Mutating an antibody Fv against a PepSY domain-containing protein

The target is a PepSY domain-containing protein from Rhodobacterales: MLKRSVQILALATLIPVAALASSDKPSPDVEAKIRATLTEQGYEVRKVEKEDGEYEAYALKDGQKLEIYMNDKMEIIRIEED

The starting antibody Fv, numbered sequentially along each chain, is: VH: QVQLQESGPGLVAPSQSLSITCTVSGFPLISYTVNWVRQPPGKGLEWLGMIHRRGKTAYNSALKSRLSISKDNSKSQVFLKMNSLHTDDTARYYCARRIRKTLRYWGQGTTVTVSS VL: DIVLTQSPASLSASVGETVTITCRASGNIDDYLAWYQQKQGKSPQLLVYYAEFMMDGVPSRFSGSGSGTQYSLKINSLQPDDFGSYYCQHTGGYKTFGGGTKLEIK

Here is the predicted structure of the unmutated complex.
């Protein structure tokens, strides 16, 4: 009587994160990949965002605040100092 | 120098359509998302919508049926259209350029009065 | 849609006082929150992004904090230049603004 109810109660139904994350957050795997790549290039990554299938990172390097724009393949397309 | 400037009709009759142009300079419009915000006299800010650098749009859900945002990258212009105007649409209309999902650069705004 | 409830709606304070303005979200907004200052007759100016990071040039007496559904803007030792209106904004999905807080000199 104990066990199967636990698996059902694990609420395998995923609440769609679409309302909060689909437009604002990358998947954990994508975020980890972006953070690793940028850290390897010397950036201190503060935030990774997703918008319209593309990615953005707020990062620091040498005391400079940077916005790093990436395409849907996580390739850097522009870096803006601001 | 990043600049945005709104140009609109000033006075519009109810039930007509509103068209406002945001002319930008100091940055390539193809590379940035632009937002529209309005503020009725003496009241707070209301986000209207945005156009992403690649042209996809998003709108305030309460106004979506009446709004259309488009742009012309080569002319550095973003366009706001609002149909079926009400007197409650009287406001100062702003365009703004985002950074870090926030609205860093704002135009001075243009006042639109909806009145008979 | 996320609704932001900003409080107080208005606040009178003296130069030198410390004030706190709050912004409560109807659901988790995961630090996607900005604060803007608007002086009468002017366009809004961005103060805070991602709930806690300050724009360059914002005096250190300003600070943003919070997480989840509860966020605050604190202004220590008010100066004459600090009076005006303050707005929070959810910067994710729906981009909604709070109702504003008018900070007036007492």
């Amino acid at each position: 009587m104990l066990k199967r109810s636990v698996q059902i109660l694990a609420l395998a139904t995923l609440i769609p994160v679409a309302a909060l994350a689909s437009s604002d957050k990358p998947s954990p795997d994508v975020e980890a990949k972006i953070r690793a790549t940028l850290t390897e290039q010397g950036y201190e990554v503060r935030k990774v965002e997703k918008e319209d299938g593309e990615y953005e990172a707020y990062a620091l390097k040498d005391g400079q605040k940077l916005e790093i724009y990436m395409n849907d393949k996580m390739e850097i397309i522009r870096i803006e100092e601001d | 120098q990043v600049q945005l400037q709104e140009s609109g009709p000033g006075l519009v009759a109810p039930s007509q359509s509103l068209s406002i142009t945001c002319t930008v300079s100091g940055f390539p419009l193809i590379s940035y998302t632009v937002n529209w915000v309005r503020q009725p006299p003496g009241k707070g800010l209301e986000w209207l919508g945005m156009i992403h650098r690649r042209g996809k749009t998003a709108y305030n859900s309460a106004l979506k049926s009446r709004l259309s945002i488009s742009k012309d990258n080569s002319k550095s212009q973003v366009f706001l259209k609002m149909n079926s105007l009400h007197t409650d649409d009287t406001a100062r209309y702003y365009c703004a350029r985002r950074i870090r999902k926030t609205l860093r650069y704002w135009g001075q705004g243009t006042t639109v009065t909806v009145s008979s | 849609d996320i609704v932001l409830t900003q409080s107080p709606a208005s606040l009178s304070a003296s130069v030198g006082e410390t004030v706190t303005i709050t912004c409560r979200a109807s659901g988790n907004i995961d630090d996607y929150l900005a604060w803007y200052q608007q002086k009468q007759g002017k366009s809004p100016q961005l103060l805070v992004y991602y709930a806690e990071f300050m724009m360059d040039g914002v005096p250190s007496r300003f600070s943003g904090s919070g997480s989840g559904t509860q966020y605050s803007l604190k202004i220590n030792s008010l100066q004459p230049d600090d009076f005006g209106s303050y707005y929070c904004q959810h910067t994710g999905g729906y981009k909604t603004f709070g109702g504003g807080t008018k900070l007036e000199i007492k």

All structures and effects on binding described here are a model's predictions, presumably reasonable but not measured.

Heavy-chain K101R on the target: probable impairment. Lys101 in CDR-H3 forms salt bridges with target Asp24 and Glu51, and arginine keeps these while adding Glu49. However, light-chain Asp30 loses its salt bridge to target Lys25, and some packing elsewhere disappears. The bulkier charged group may disturb its neighbours. The starting design remains the baseline.

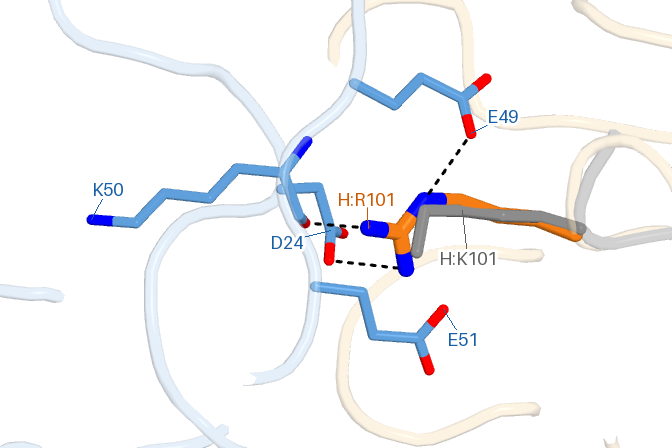
Heavy-chain K101R near target Asp24, Glu49 and Glu51, with the old binder laid onto the new pose, the old side chain gray, the new one orange and target residues blue. Here and below, any dashes link polar atoms that lie close in one sampled model; some don't hold up in repeat predictions, and the text doesn't count them.

The model suggests that heavy-chain Y32L + I99Y + Y105S leaves affinity lower than before. Heavy-chain Tyr32 hydrogen-bonds to and rests against target Arg78 and Glu80, whereas Ile99 and Tyr105 make little contact. Leucine cannot supply those hydrogen bonds, but this candidate has no reliable pose, so the cause stays open.

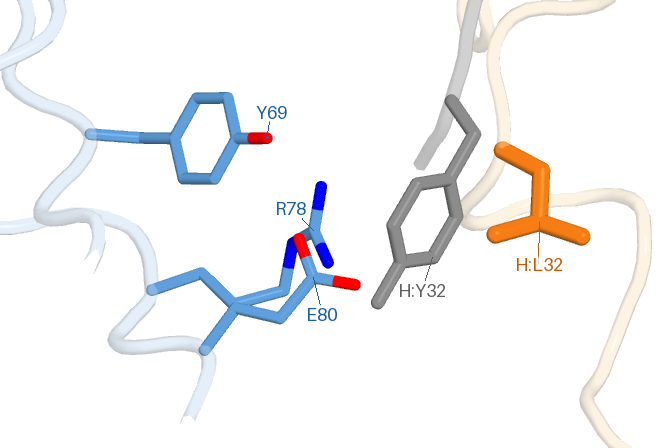
Heavy-chain Y32L with target Tyr69, Arg78 and Glu80.

Summary for heavy-chain H52S + R100L: a predicted setback. In the baseline, His52 hydrogen-bonds to target Asp52, while Arg100 lies against target Tyr58 and pairs with Glu67. Serine has less reach and leucine has no charge. Either could matter, though the model cannot place this candidate with confidence.

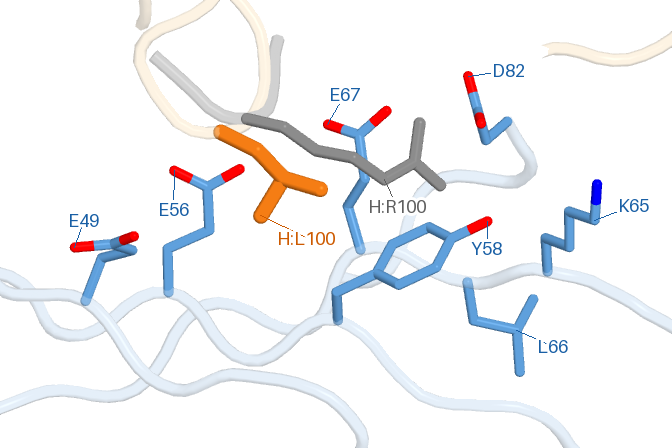
Heavy-chain R100L with target Tyr58, Glu67 and Asp82.

With heavy-chain R98L + light-chain D30R, predicted binding goes down sharply. Leucine gives up the salt bridges from Arg98 to target Glu51 and Glu56. The light-chain mutation reverses the charge that pairs with target Lys25. Both look electrostatically unfavorable, but no trustworthy pose emerges and their effects cannot be separated.

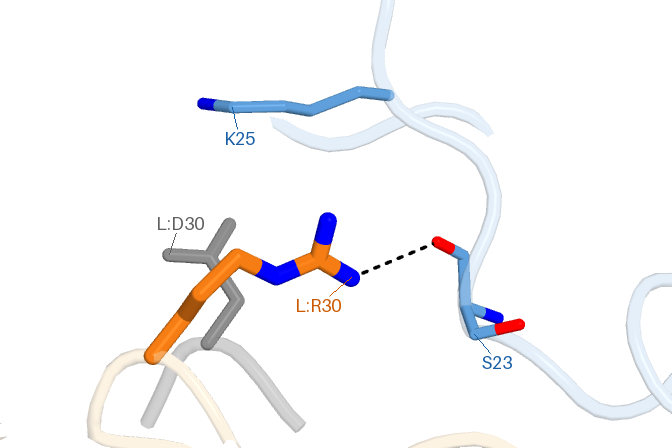
Light-chain D30R with target Ser23 and Lys25.

Heavy-chain R54N + light-chain Y50A on the target: probable impairment. Arg54 in CDR-H2 pairs with target Asp52 and Glu54, whereas the shorter, neutral asparagine only grazes Asp52. Tyr50 in CDR-L2 covers target Lys47, Glu49 and Tyr58 and hydrogen-bonds to Glu49; alanine retains just the Lys47 contact. New backbone hydrogen bonds from heavy-chain Arg100 apparently do not compensate.

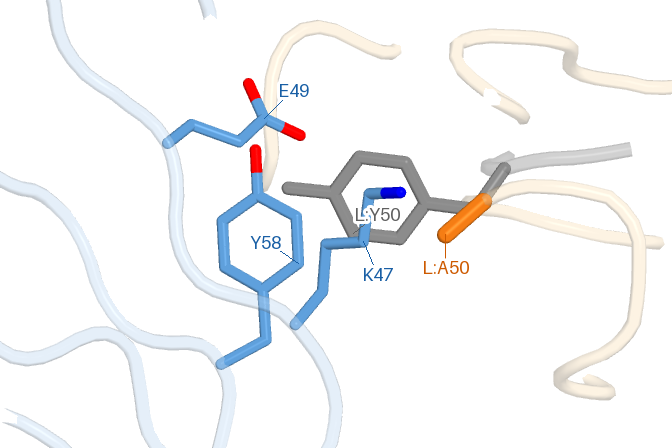
Light-chain Y50A with target Lys47, Glu49 and Tyr58.

The model suggests that heavy-chain S31H + light-chain F53Y leaves affinity higher than before. His31 keeps the backbone hydrogen bond to target Arg78 and adds packing against it. Tyr53 preserves the contact with target Tyr58 and also reaches Arg46. Rings sit well against arginine's flat charged group, so either mutation could help, even though heavy-chain Arg97 loses its salt bridge to target Glu80. Both mutations enter the baseline.

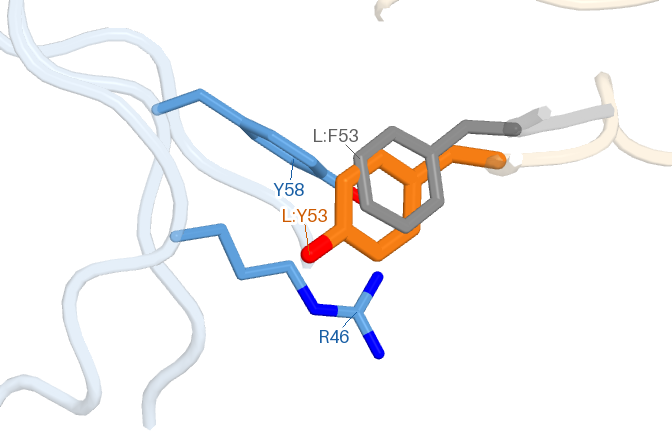
Light-chain F53Y with target Arg46 and Tyr58.

Summary for light-chain Y50F: a predicted setback. Phenylalanine still lies against target Lys47 and Glu49, but loses the hydrogen bond to Glu49 and the contact with Tyr58. Because only a hydroxyl is removed, this candidate suggests that the position needs tyrosine's polar tip. The baseline keeps Tyr50.

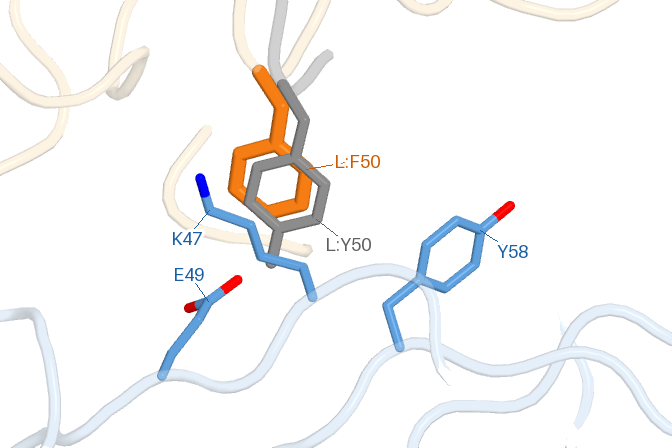
Light-chain Y50F with target Lys47, Glu49 and Tyr58.

With heavy-chain Y32H + R98A, binding is expected to go down. Tyr32 hydrogen-bonds to target Glu80, which histidine scarcely reaches here. Alanine loses the salt bridges from Arg98 to target Glu51 and Glu56 and offers nothing in return. Removing Arg98 again accompanies a loss, which suggests its charge matters without isolating it.

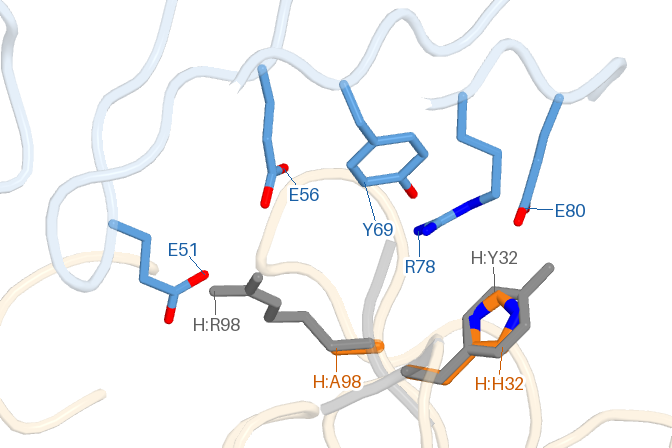
Heavy-chain Y32H + R98A with target Glu51, Glu56, Arg78 and Glu80.

Heavy-chain Y32N + R100F + K101R on the target: probable impairment. Asn32 loses the hydrogen bond to target Glu80. Phe100 trades salt bridges to target Glu67 and Asp82 for wider packing, and Arg101 adds a salt bridge to target Glu56 but drops the hydrogen bond to the Lys50 backbone. K101R is unfavorable alone and may contribute here, so the other mutations are hard to judge.

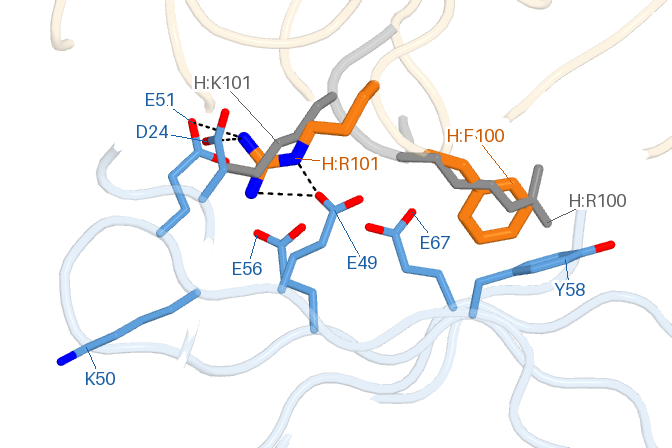
Heavy-chain R100F + K101R with target Asp24, Glu51, Tyr58 and Glu67.

The model suggests that heavy-chain I99M raises affinity for the target. Isoleucine only brushes target Glu67 and Asp82, and methionine makes no lasting contact, so direct interactions do not explain the gain. Next door, heavy-chain Arg98 gains a salt bridge to target Glu49, and heavy-chain Arg100 a hydrogen bond to the backbone of target Leu66. An unbranched side chain may let CDR-H3 settle better. I99M joins the baseline.

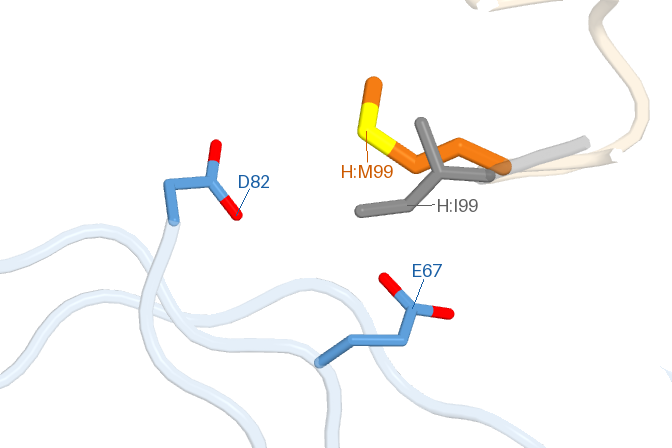
Heavy-chain I99M with target Glu67 and Asp82.

Summary for heavy-chain R97H + light-chain M54D: a predicted setback. Arg97 has only a marginal contact with target Glu80 to lose, but neighbouring Arg98 gives up salt bridges to target Glu49 and Glu56. Light-chain position 54 loses its backbone hydrogen bond to target Lys65, and light-chain Asp56 ends up near the like-charged target Asp82. Loop distortion and repulsion are both plausible.

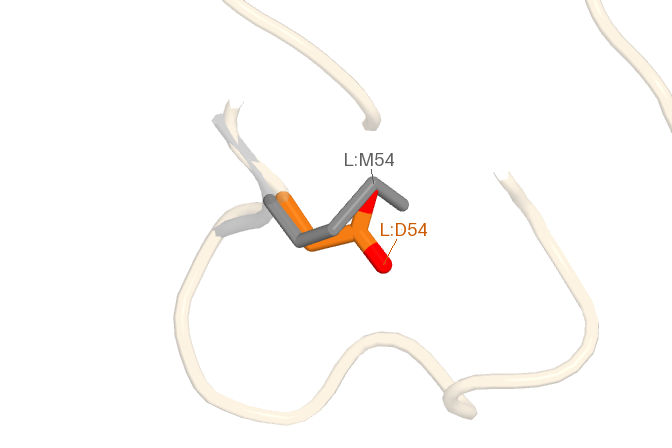
Light-chain M54D, with no target residue close enough to be drawn.

With heavy-chain R54W + R100S, predicted binding falls steeply. Arg54 pairs with target Asp52 and Glu54, and Arg100 with target Glu67 and Asp82. Neither replacement is charged, and the model finds no dependable pose. Withdrawing positive charge from separate acidic patches at once is a likely cause.

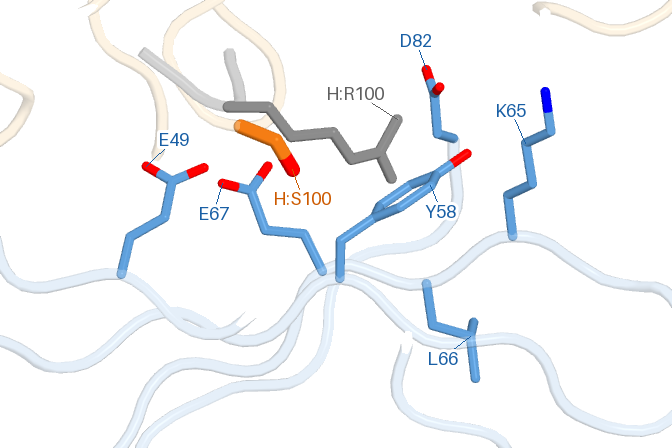
Heavy-chain R100S with target Tyr58, Leu66, Glu67 and Asp82.

Heavy-chain Y32H + R100F + light-chain Y32R on the target: probable improvement. Heavy-chain His32 keeps the hydrogen bond to target Glu80 this time, though not the one to Arg78. Phe100 surrenders arginine's salt bridges but spreads across target Tyr58, Lys65, Leu66, Glu67 and Asp82, with a backbone hydrogen bond to Glu67. Light-chain Arg32 exchanges tyrosine's contacts with target Asp24 and Lys47 for a salt bridge to Glu49.

Both heavy-chain mutations also appear in losing candidates, so their value seems to depend on their company. Here heavy-chain Arg98 and Lys101 are intact, and the new light-chain arginine may offset the lost charge. No mutation can take sole credit, and all three enter the baseline.

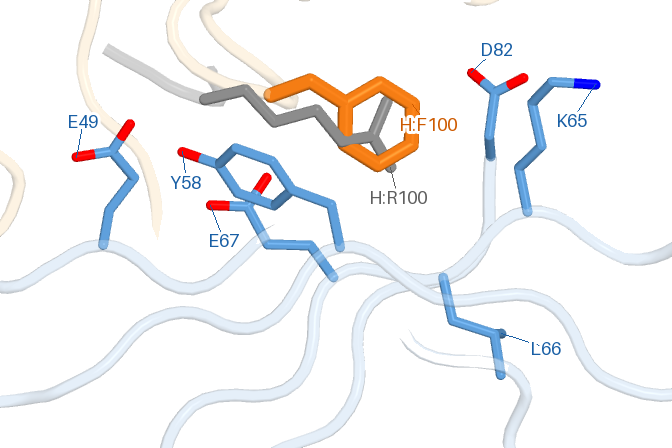
Heavy-chain R100F with target Tyr58, Lys65, Leu66, Glu67 and Asp82.

The model suggests that heavy-chain K101L + R104Y + light-chain R32K leaves affinity far lower than before. Lys101 now pairs with target Glu51 and Glu56, whereas leucine merely rests against Glu49 and Tyr58. Tyr104 still touches target Asp82 but loses arginine's salt bridge. Light-chain Lys32 preserves the pairing with target Glu49, so suspicion falls mainly on the lost heavy-chain charges.

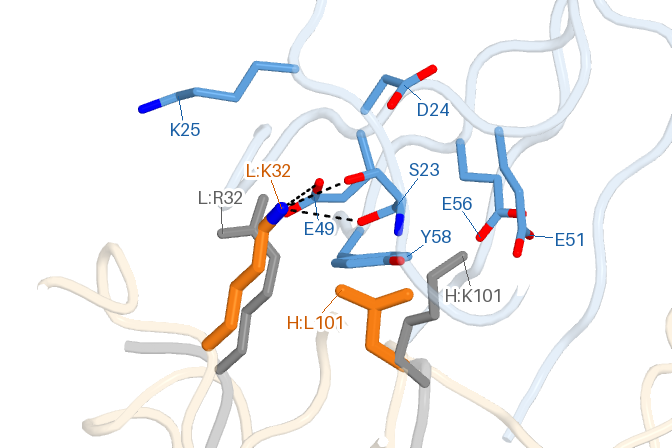
Heavy-chain K101L + light-chain R32K with target Glu49, Glu51, Glu56 and Tyr58.

Summary for heavy-chain M99R: a predicted setback. In the current baseline, Met99 nestles against target Glu67, Glu80, Glu81 and Asp82. Arginine forms salt bridges with Glu67 and Asp82 but packs less widely. Heavy-chain His32 also loses its hydrogen bond to target Glu80, and heavy-chain Phe100 its contact with target Leu66. Fit appears to outweigh charge here, and Met99 stays.

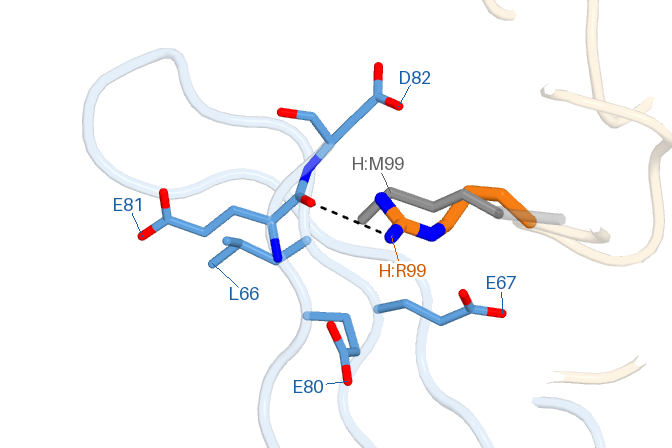
Heavy-chain M99R with target Glu67, Glu80, Glu81 and Asp82.

The best design carries heavy-chain S31H + Y32H + I99M + R100F and light-chain Y32R + F53Y. Its interface is modelled with confidence, and it is predicted to bind far better than the starting design.

Its sequence is: VH: QVQLQESGPGLVAPSQSLSITCTVSGFPLIHHTVNWVRQPPGKGLEWLGMIHRRGKTAYNSALKSRLSISKDNSKSQVFLKMNSLHTDDTARYYCARRMFKTLRYWGQGTTVTVSS VL: DIVLTQSPASLSASVGETVTITCRASGNIDDRLAWYQQKQGKSPQLLVYYAEYMMDGVPSRFSGSGSGTQYSLKINSLQPDDFGSYYCQHTGGYKTFGGGTKLEIK

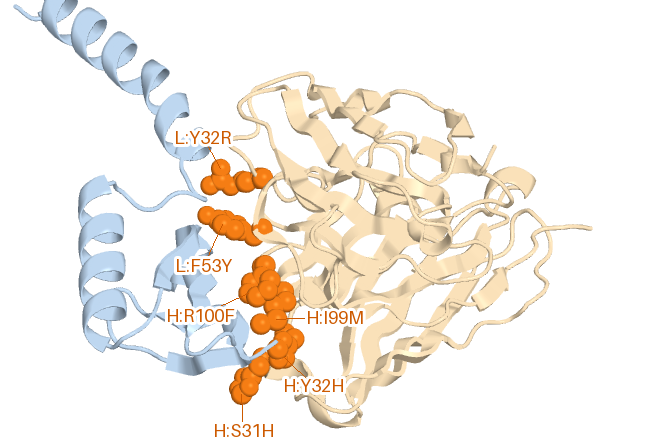
The whole final complex, with the target pale blue, the binder pale orange and side chains that differ from the start as orange spheres.

The predictions favor a binder that meets this target's acidic strands and loops with positive charge. Heavy-chain Arg98 and Lys101 face target Glu51 and Glu56, with lysine preferred to arginine at 101. Heavy-chain Arg53, Arg54 and Lys56 cover the patch around target Asp52 and Glu54. Heavy-chain Arg104 pairs with target Asp82, and light-chain Arg32 with target Glu49. Conversely, light-chain Asp30 and Asp56 answer target Lys25 and Lys65.

Around these charges, the predictions favor close packing and polar rings: heavy-chain Met99 and Phe100 around target Glu67, heavy-chain His31 and His32 at target Arg78 and Glu80, light-chain Tyr53 against target Arg46, and light-chain Tyr50 with its hydroxyl on target Glu49. Several of these are supported only in combination. The model disfavors stripping charge from heavy-chain positions 54, 98 and 101, removing the light-chain Tyr50 hydroxyl, and adding arginine where its new salt bridges come at the expense of neighbouring contacts.